Designing a minibinder against a barstar domain protein

The target is a barstar (barnase inhibitor) domain-containing protein from Eubacteriales.

Target sequence: MKIGREELEDLKEGLEKLTHFIRVMEGVKLPDFYRYFDAMKNNINIFFYAGCEDIEDFFPILERDWKASHTMFIGVQNYDLRREHPDIDPTVCLYFARLLADVGKYFERGNVEFAKEY

Starting minibinder: MSSEEAREILKEIFKKLFKDGKDNEDVREEAKKRVKKLKEEYGKDDDLKNLIKNLEEFIKNLEER

Here is the predicted structure of the unmutated complex.
């Protein structure tokens, strides 16, 4: 996957949807892994707002937070919407899985290349 | 100094941090001092307050990781 400015904007949008969903579902009692998604979103905001161009040097910071959000005991993979919301519609759970996939695709194996800005 | 000049300084701080800040405590500590000084002058500036706030959080996150 080639990661340039447009891909980073799409990643930010995915993080906005993901963090919004979690806030709606959990309110003030946010799971611990939420802070990593929130930090990733905010760091992309800094990158764009400051006018940075060095995506390749920046991206490892996002990778650290994504990895941290998936730690064994407190990570997002242990988050069970059905346990927190027993009557939840299964399509909402599928939507959450899609939100995670839309963000996670930027951190999965494969060719990750960074576009240079001129 | 102008807000445009302050933005360029904040950009320079952020770039140094994401390039060198995760493995170099001196870089992080210097960045904290520079951001704090800018916050005193621009902390309520509508164009810069969010950038300053987010940069403070960025440094904190680097220290924790």

All structures and binding outcomes here are computed predictions, not experimental observations.

Q: True or false: the binder mutant R7K is predicted to bind less tightly than the starting design.

A: True, so the start is kept. R7, on the binder's first helix, lies against target Y49 and hydrogen-bonds to it. With lysine, the binder has no reliable modelled placement. The charge is unchanged, so arginine's reach or flat guanidinium group may be what matters.

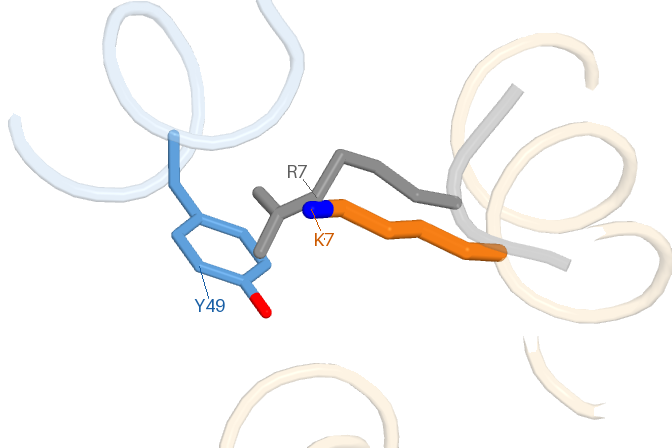
R7K beside target Y49, with the old side chain gray, the new one orange and target residues blue. The close-ups each come from a single predicted structure, whose polar contacts are dashed; some don't hold up in repeat predictions, and the text doesn't count them.

Q: Where does the mutant with K15Q, F18Y and R65Y land relative to the best design so far?

A: Far above it in predicted binding, and all three changes carry forward. Q15 still touches target C52 but gives up a salt bridge to target D54. Y18 stays against target F47, D54, D57 and F58, trades C52 for I61, and adds a hydrogen bond to D54. At the binder's end, Y65 replaces a salt bridge to target D65 with a hydrogen bond. A ring with a polar tip plausibly suits the partly greasy, partly acidic patch around Y18, but no change is tested alone.

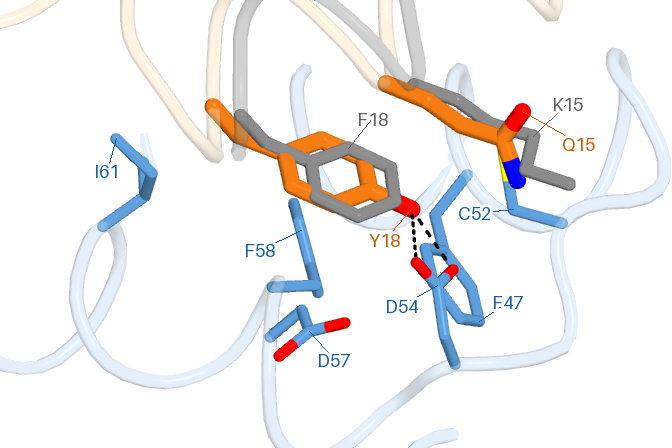
F18Y and K15Q with target F47, C52, D54, D57, F58 and I61.

Q: In which direction do K11A and D47L push binding?

A: Downward, the model predicts, so neither is kept. Binder K11 stretches across target A50, G51 and C52 and hydrogen-bonds to the G51 backbone, whereas alanine reaches only A50. In a binder loop, L47 loses the backbone hydrogen bond that D47 makes to target Y49, and binder R7 loses its bond to Y49 too. Either change could be responsible.

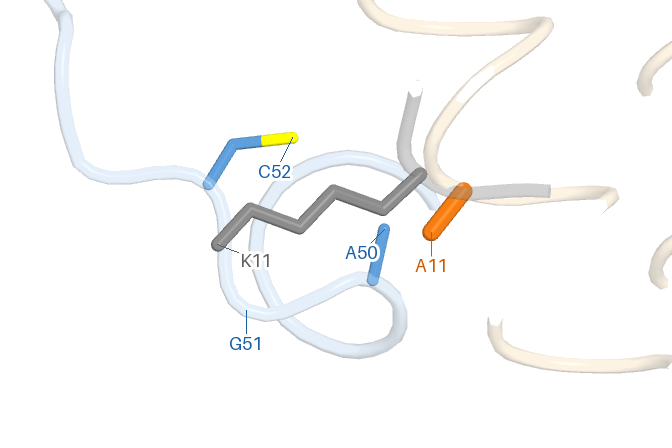
K11A with target A50, G51 and C52.

Q: Does D47N reduce the binder's affinity for the target?

A: No, predicted affinity seems steady, and D47 stays. Asparagine preserves the hydrogen bond to target Y49, probably because that bond uses the binder's backbone and needs no charge. Binder R7 loses its bond to the Y49 backbone at no evident cost.

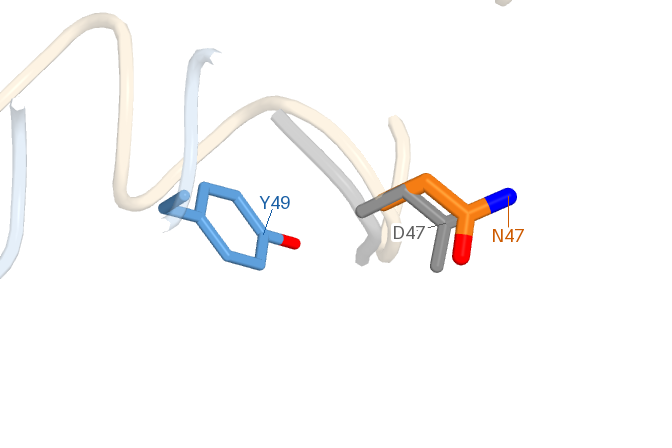
D47N beside target Y49.

Q: Which way does binding move with N54T?

A: Sharply downward in the prediction, so N54 stays. On the binder's third helix, N54 rests on target I46. Threonine keeps that contact and adds target N42, while binder K22 leaves target I61. These contacts do not readily explain so large a drop.

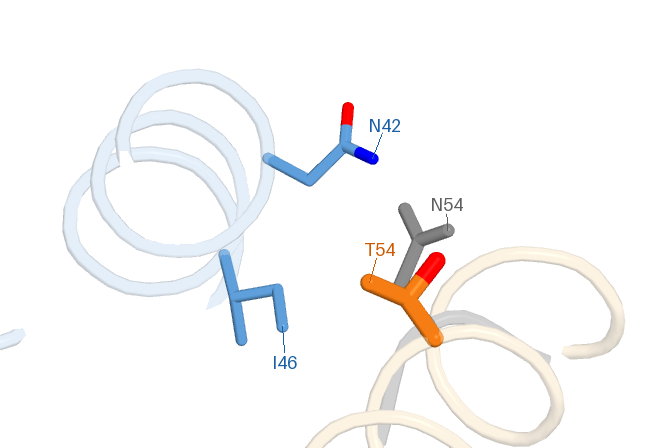
N54T with target N42 and I46.

Q: True or false: the mutant with R7Y, Y18H and Y65R is predicted to bind less tightly than the best design so far.

A: True, by a wide margin, and it is set aside. Its position on the target is too uncertain to read new contacts. The changes replace binder side chains that hydrogen-bond to target Y49, D54 and D65, and their effects cannot be separated.

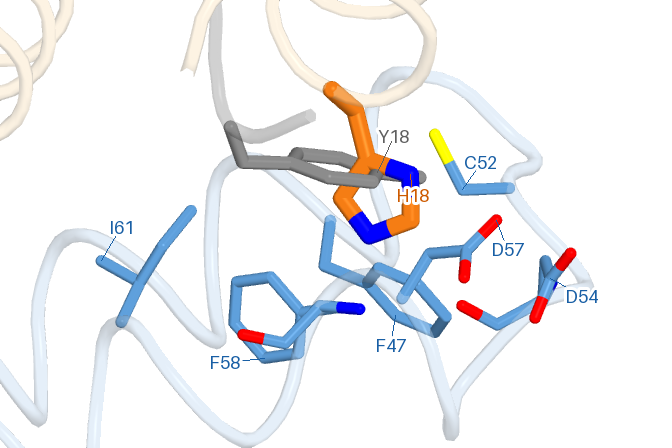
Y18H with target F47, C52, D54, D57, F58 and I61.

Q: Where does the mutant with L55A and L62F land?

A: Below the best design so far in modelled binding, so both leucines stay. Binder position 55 only grazes target I46 either way. F62 settles against target I61 and binder Y18 gains target C52, but binder K22 and F14 lose I61 and C52, respectively. The leucines may help support the binder's own fold.

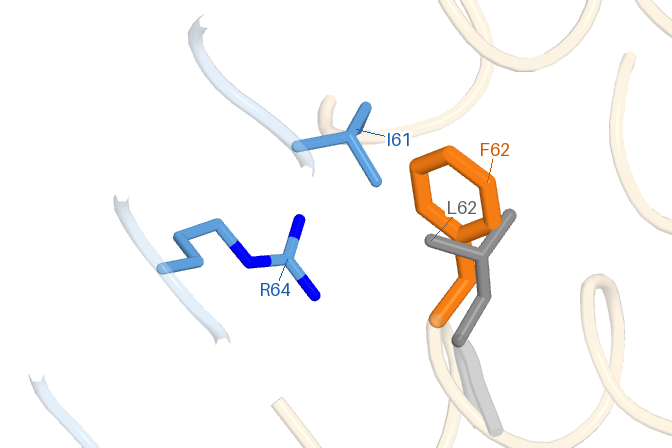
L62F with target I61 and R64.

Q: In which direction do F14I, Q15Y and F58Y push binding?

A: Steeply downward in the prediction, and none is kept. Beforehand, binder F14 nestles among target I46, F47, C52 and F58, binder Q15 touches C52, and the binder's own F58 meets target N43 and I61. The mutant yields no trustworthy arrangement. Reshaping two central hydrophobic side chains may spoil the fit, though Q15Y could contribute.

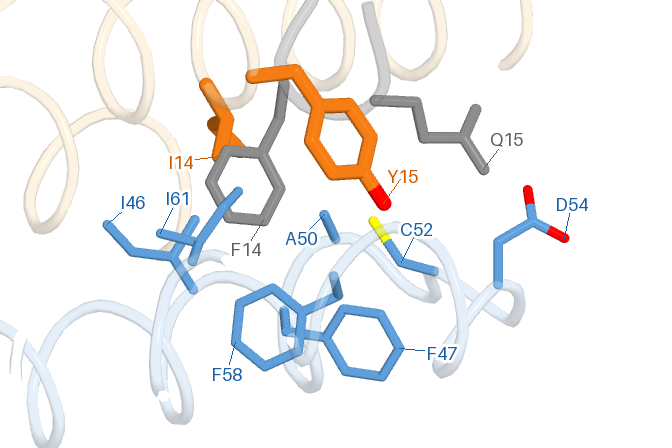
F14I and Q15Y with target residues including I46, F47, C52 and F58.

Q: Do K22P and Y65R reduce the binder's affinity?

A: No, predicted affinity increases, and both carry forward. P22 only brushes target I61 and R64, which K22 lies against. The restored R65 keeps contact with target Y36 and the backbone hydrogen bond to target R64, and regains the salt bridge with target D65. That charge pair may help, or proline may stiffen its loop; this mutant cannot tell us which.

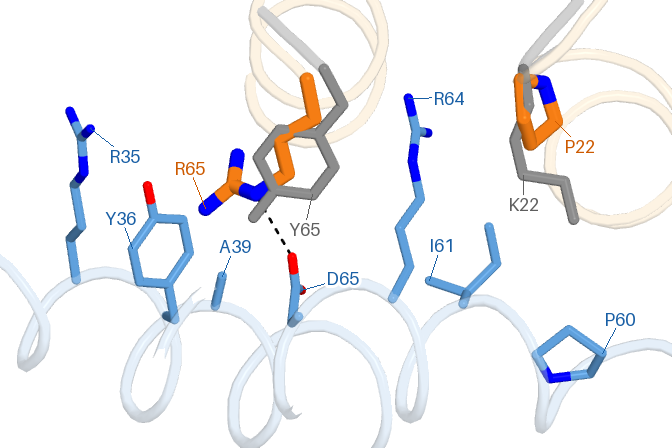
Y65R and K22P with target residues including Y36, I61, R64 and D65.

Q: Which way does binding move with L55W?

A: Far downward, according to the model, so L55 stays. Tryptophan presses on target I46 and A50, where leucine hardly reaches I46. However, binder D47 loses its backbone hydrogen bond to target Y49, and binder R65 its packing against target D65. The bulky ring may nudge the binder out of position.

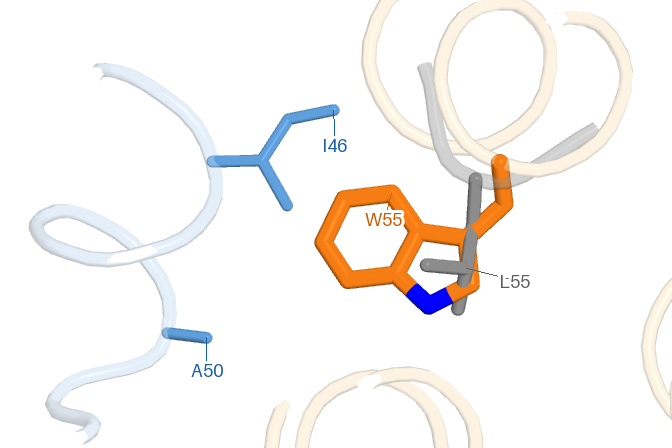
L55W with target I46 and A50.

Q: True or false: the mutant with Q15M and Y18F is expected to bind less tightly than the best design so far.

A: True, much less tightly, and it is dropped. Binder Q15 touches target C52, and Y18 now covers target F47, D57, F58 and I61; the mutant cannot be placed with confidence. Losing the ring's hydroxyl may matter, but the starting design docks with F18, so methionine or the surrounding sequence may share the blame.

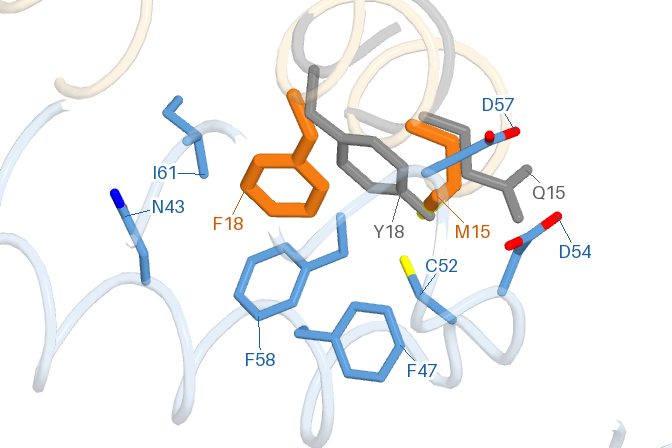
Y18F and Q15M with target residues including F47, C52, D57, F58 and I61.

Q: Where does the Y18W mutant land relative to the best design so far?

A: Above it in predicted binding, and W18 carries forward. Tryptophan keeps target F47, D57, F58 and I61, adds C52, and hydrogen-bonds to the D57 backbone. Its broad ring and NH donor probably suit this mixed surface. Elsewhere, binder P22, N50 and L51 gain contact with target R64, Y49 and I46, respectively, while binder Q15 slips from C52 and R65 loses some contacts.

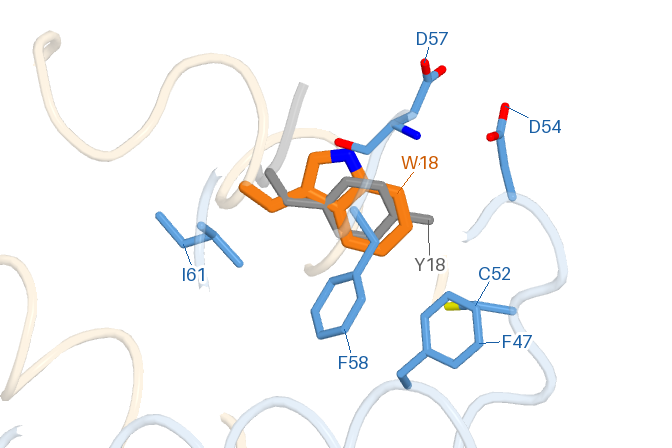
Y18W with target F47, C52, D54, D57, F58 and I61.

Q: In which direction do Q15E, D47L and N54M push binding?

A: Downward in the computation, so none stays. E15 leans on target C52, and binder position 47 has no lasting target contact either way. M54 still touches target N42 and I46 but loses the backbone hydrogen bond to N42. Binder N50, E57 and F58 also lose contacts, suggesting that the third helix sits less well.

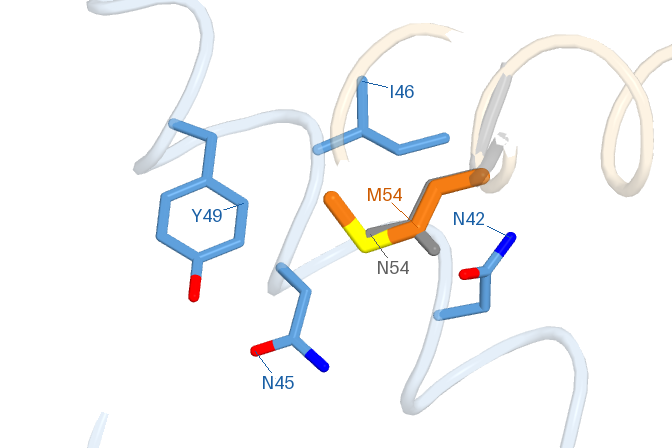
N54M with target N42, N45, I46 and Y49.

Q: Do N54M and L62A reduce the binder's affinity?

A: Yes, predicted affinity falls greatly, and both are discarded. M54 leaves target N42 to lie on N45, I46 and Y49, while A62 loses leucine's faint touch on target I61. Binder D23 gains a salt bridge with target R64, but W18 loses its hydrogen bond, and binder L51 and L55 leave I46. Methionine may be too long here, although its effect is not isolated.

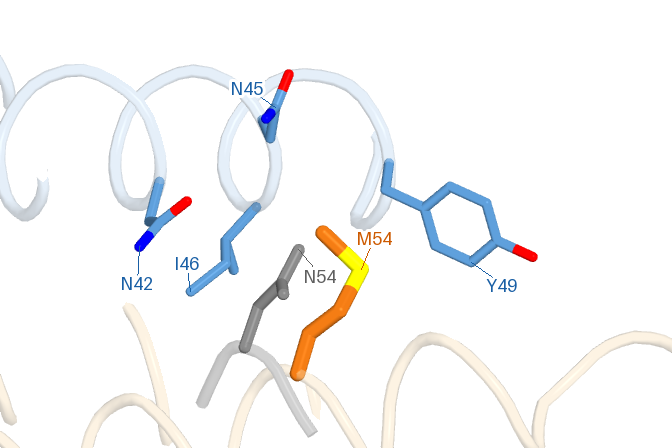
N54M shown among target N42, N45, I46 and Y49.

Q: Which way does binding move with K11T and R65Q?

A: Strongly downward in the model, so neither is kept. No dependable complex emerges. Threonine is probably too short to copy lysine's reach to the target G51 backbone, and neutral glutamine cannot form arginine's salt bridge with target D65. Either loss could matter.

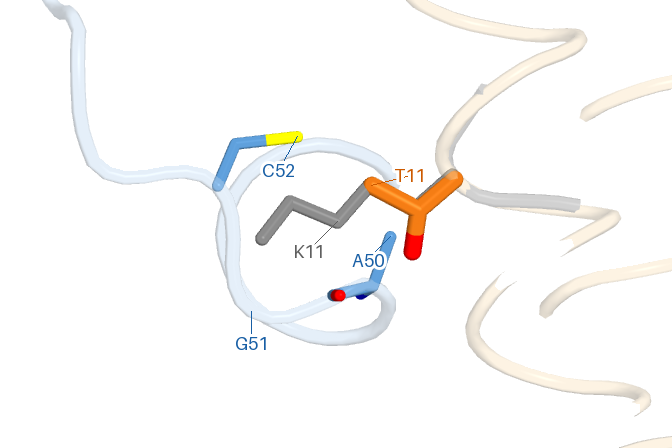
K11T, laid onto the earlier design's pose, with target A50, G51 and C52.

Q: True or false: the F58V mutant is predicted to bind less tightly than the best design so far.

A: True, far less tightly, so binder F58 stays. Its ring spans target N43, I46 and I61, whereas valine only skims N42, N43 and I46. Binder W18 also loses its hydrogen bond to target D57. Valine likely leaves a gap in the interface.

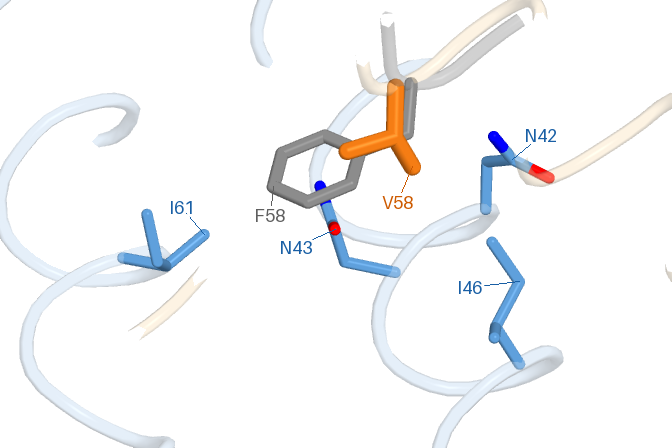
F58V with target N42, N43, I46 and I61.

The best design overall carries K15Q, F18W and K22P relative to the start, and is predicted to bind far more tightly, with a confidently modelled interface.

Final sequence: MSSEEAREILKEIFQKLWKDGPDNEDVREEAKKRVKKLKEEYGKDDDLKNLIKNLEEFIKNLEER

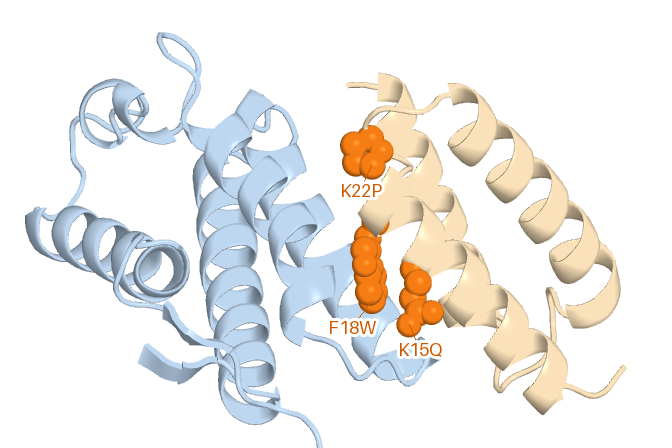
The whole final complex, with the target pale blue, the binder pale orange and side chains that differ from the start as orange spheres.

The predictions favor large aromatic side chains on the target's hydrophobic patch of I46, F47, C52, F58 and I61. The binder supplies F14, W18 and F58, with single changes supporting tryptophan over tyrosine at 18 and phenylalanine over valine at 58. On the binder's third helix, L51, N54 and L55 gather around target I46.

Around this center, the favored design uses long, positively charged side chains: K11 reaches the target G51 backbone, while K19 and R65 pair with target D57 and D65, though none is tested alone. Arginine also fares better than lysine at binder position 7, while position 47 accepts aspartate or asparagine.

The predictions argue against threonine at binder position 54, tryptophan at 55 and valine at 58. Less directly, since other changes accompany them, they also discourage shortening K11, replacing F14 with isoleucine and putting methionine at 54.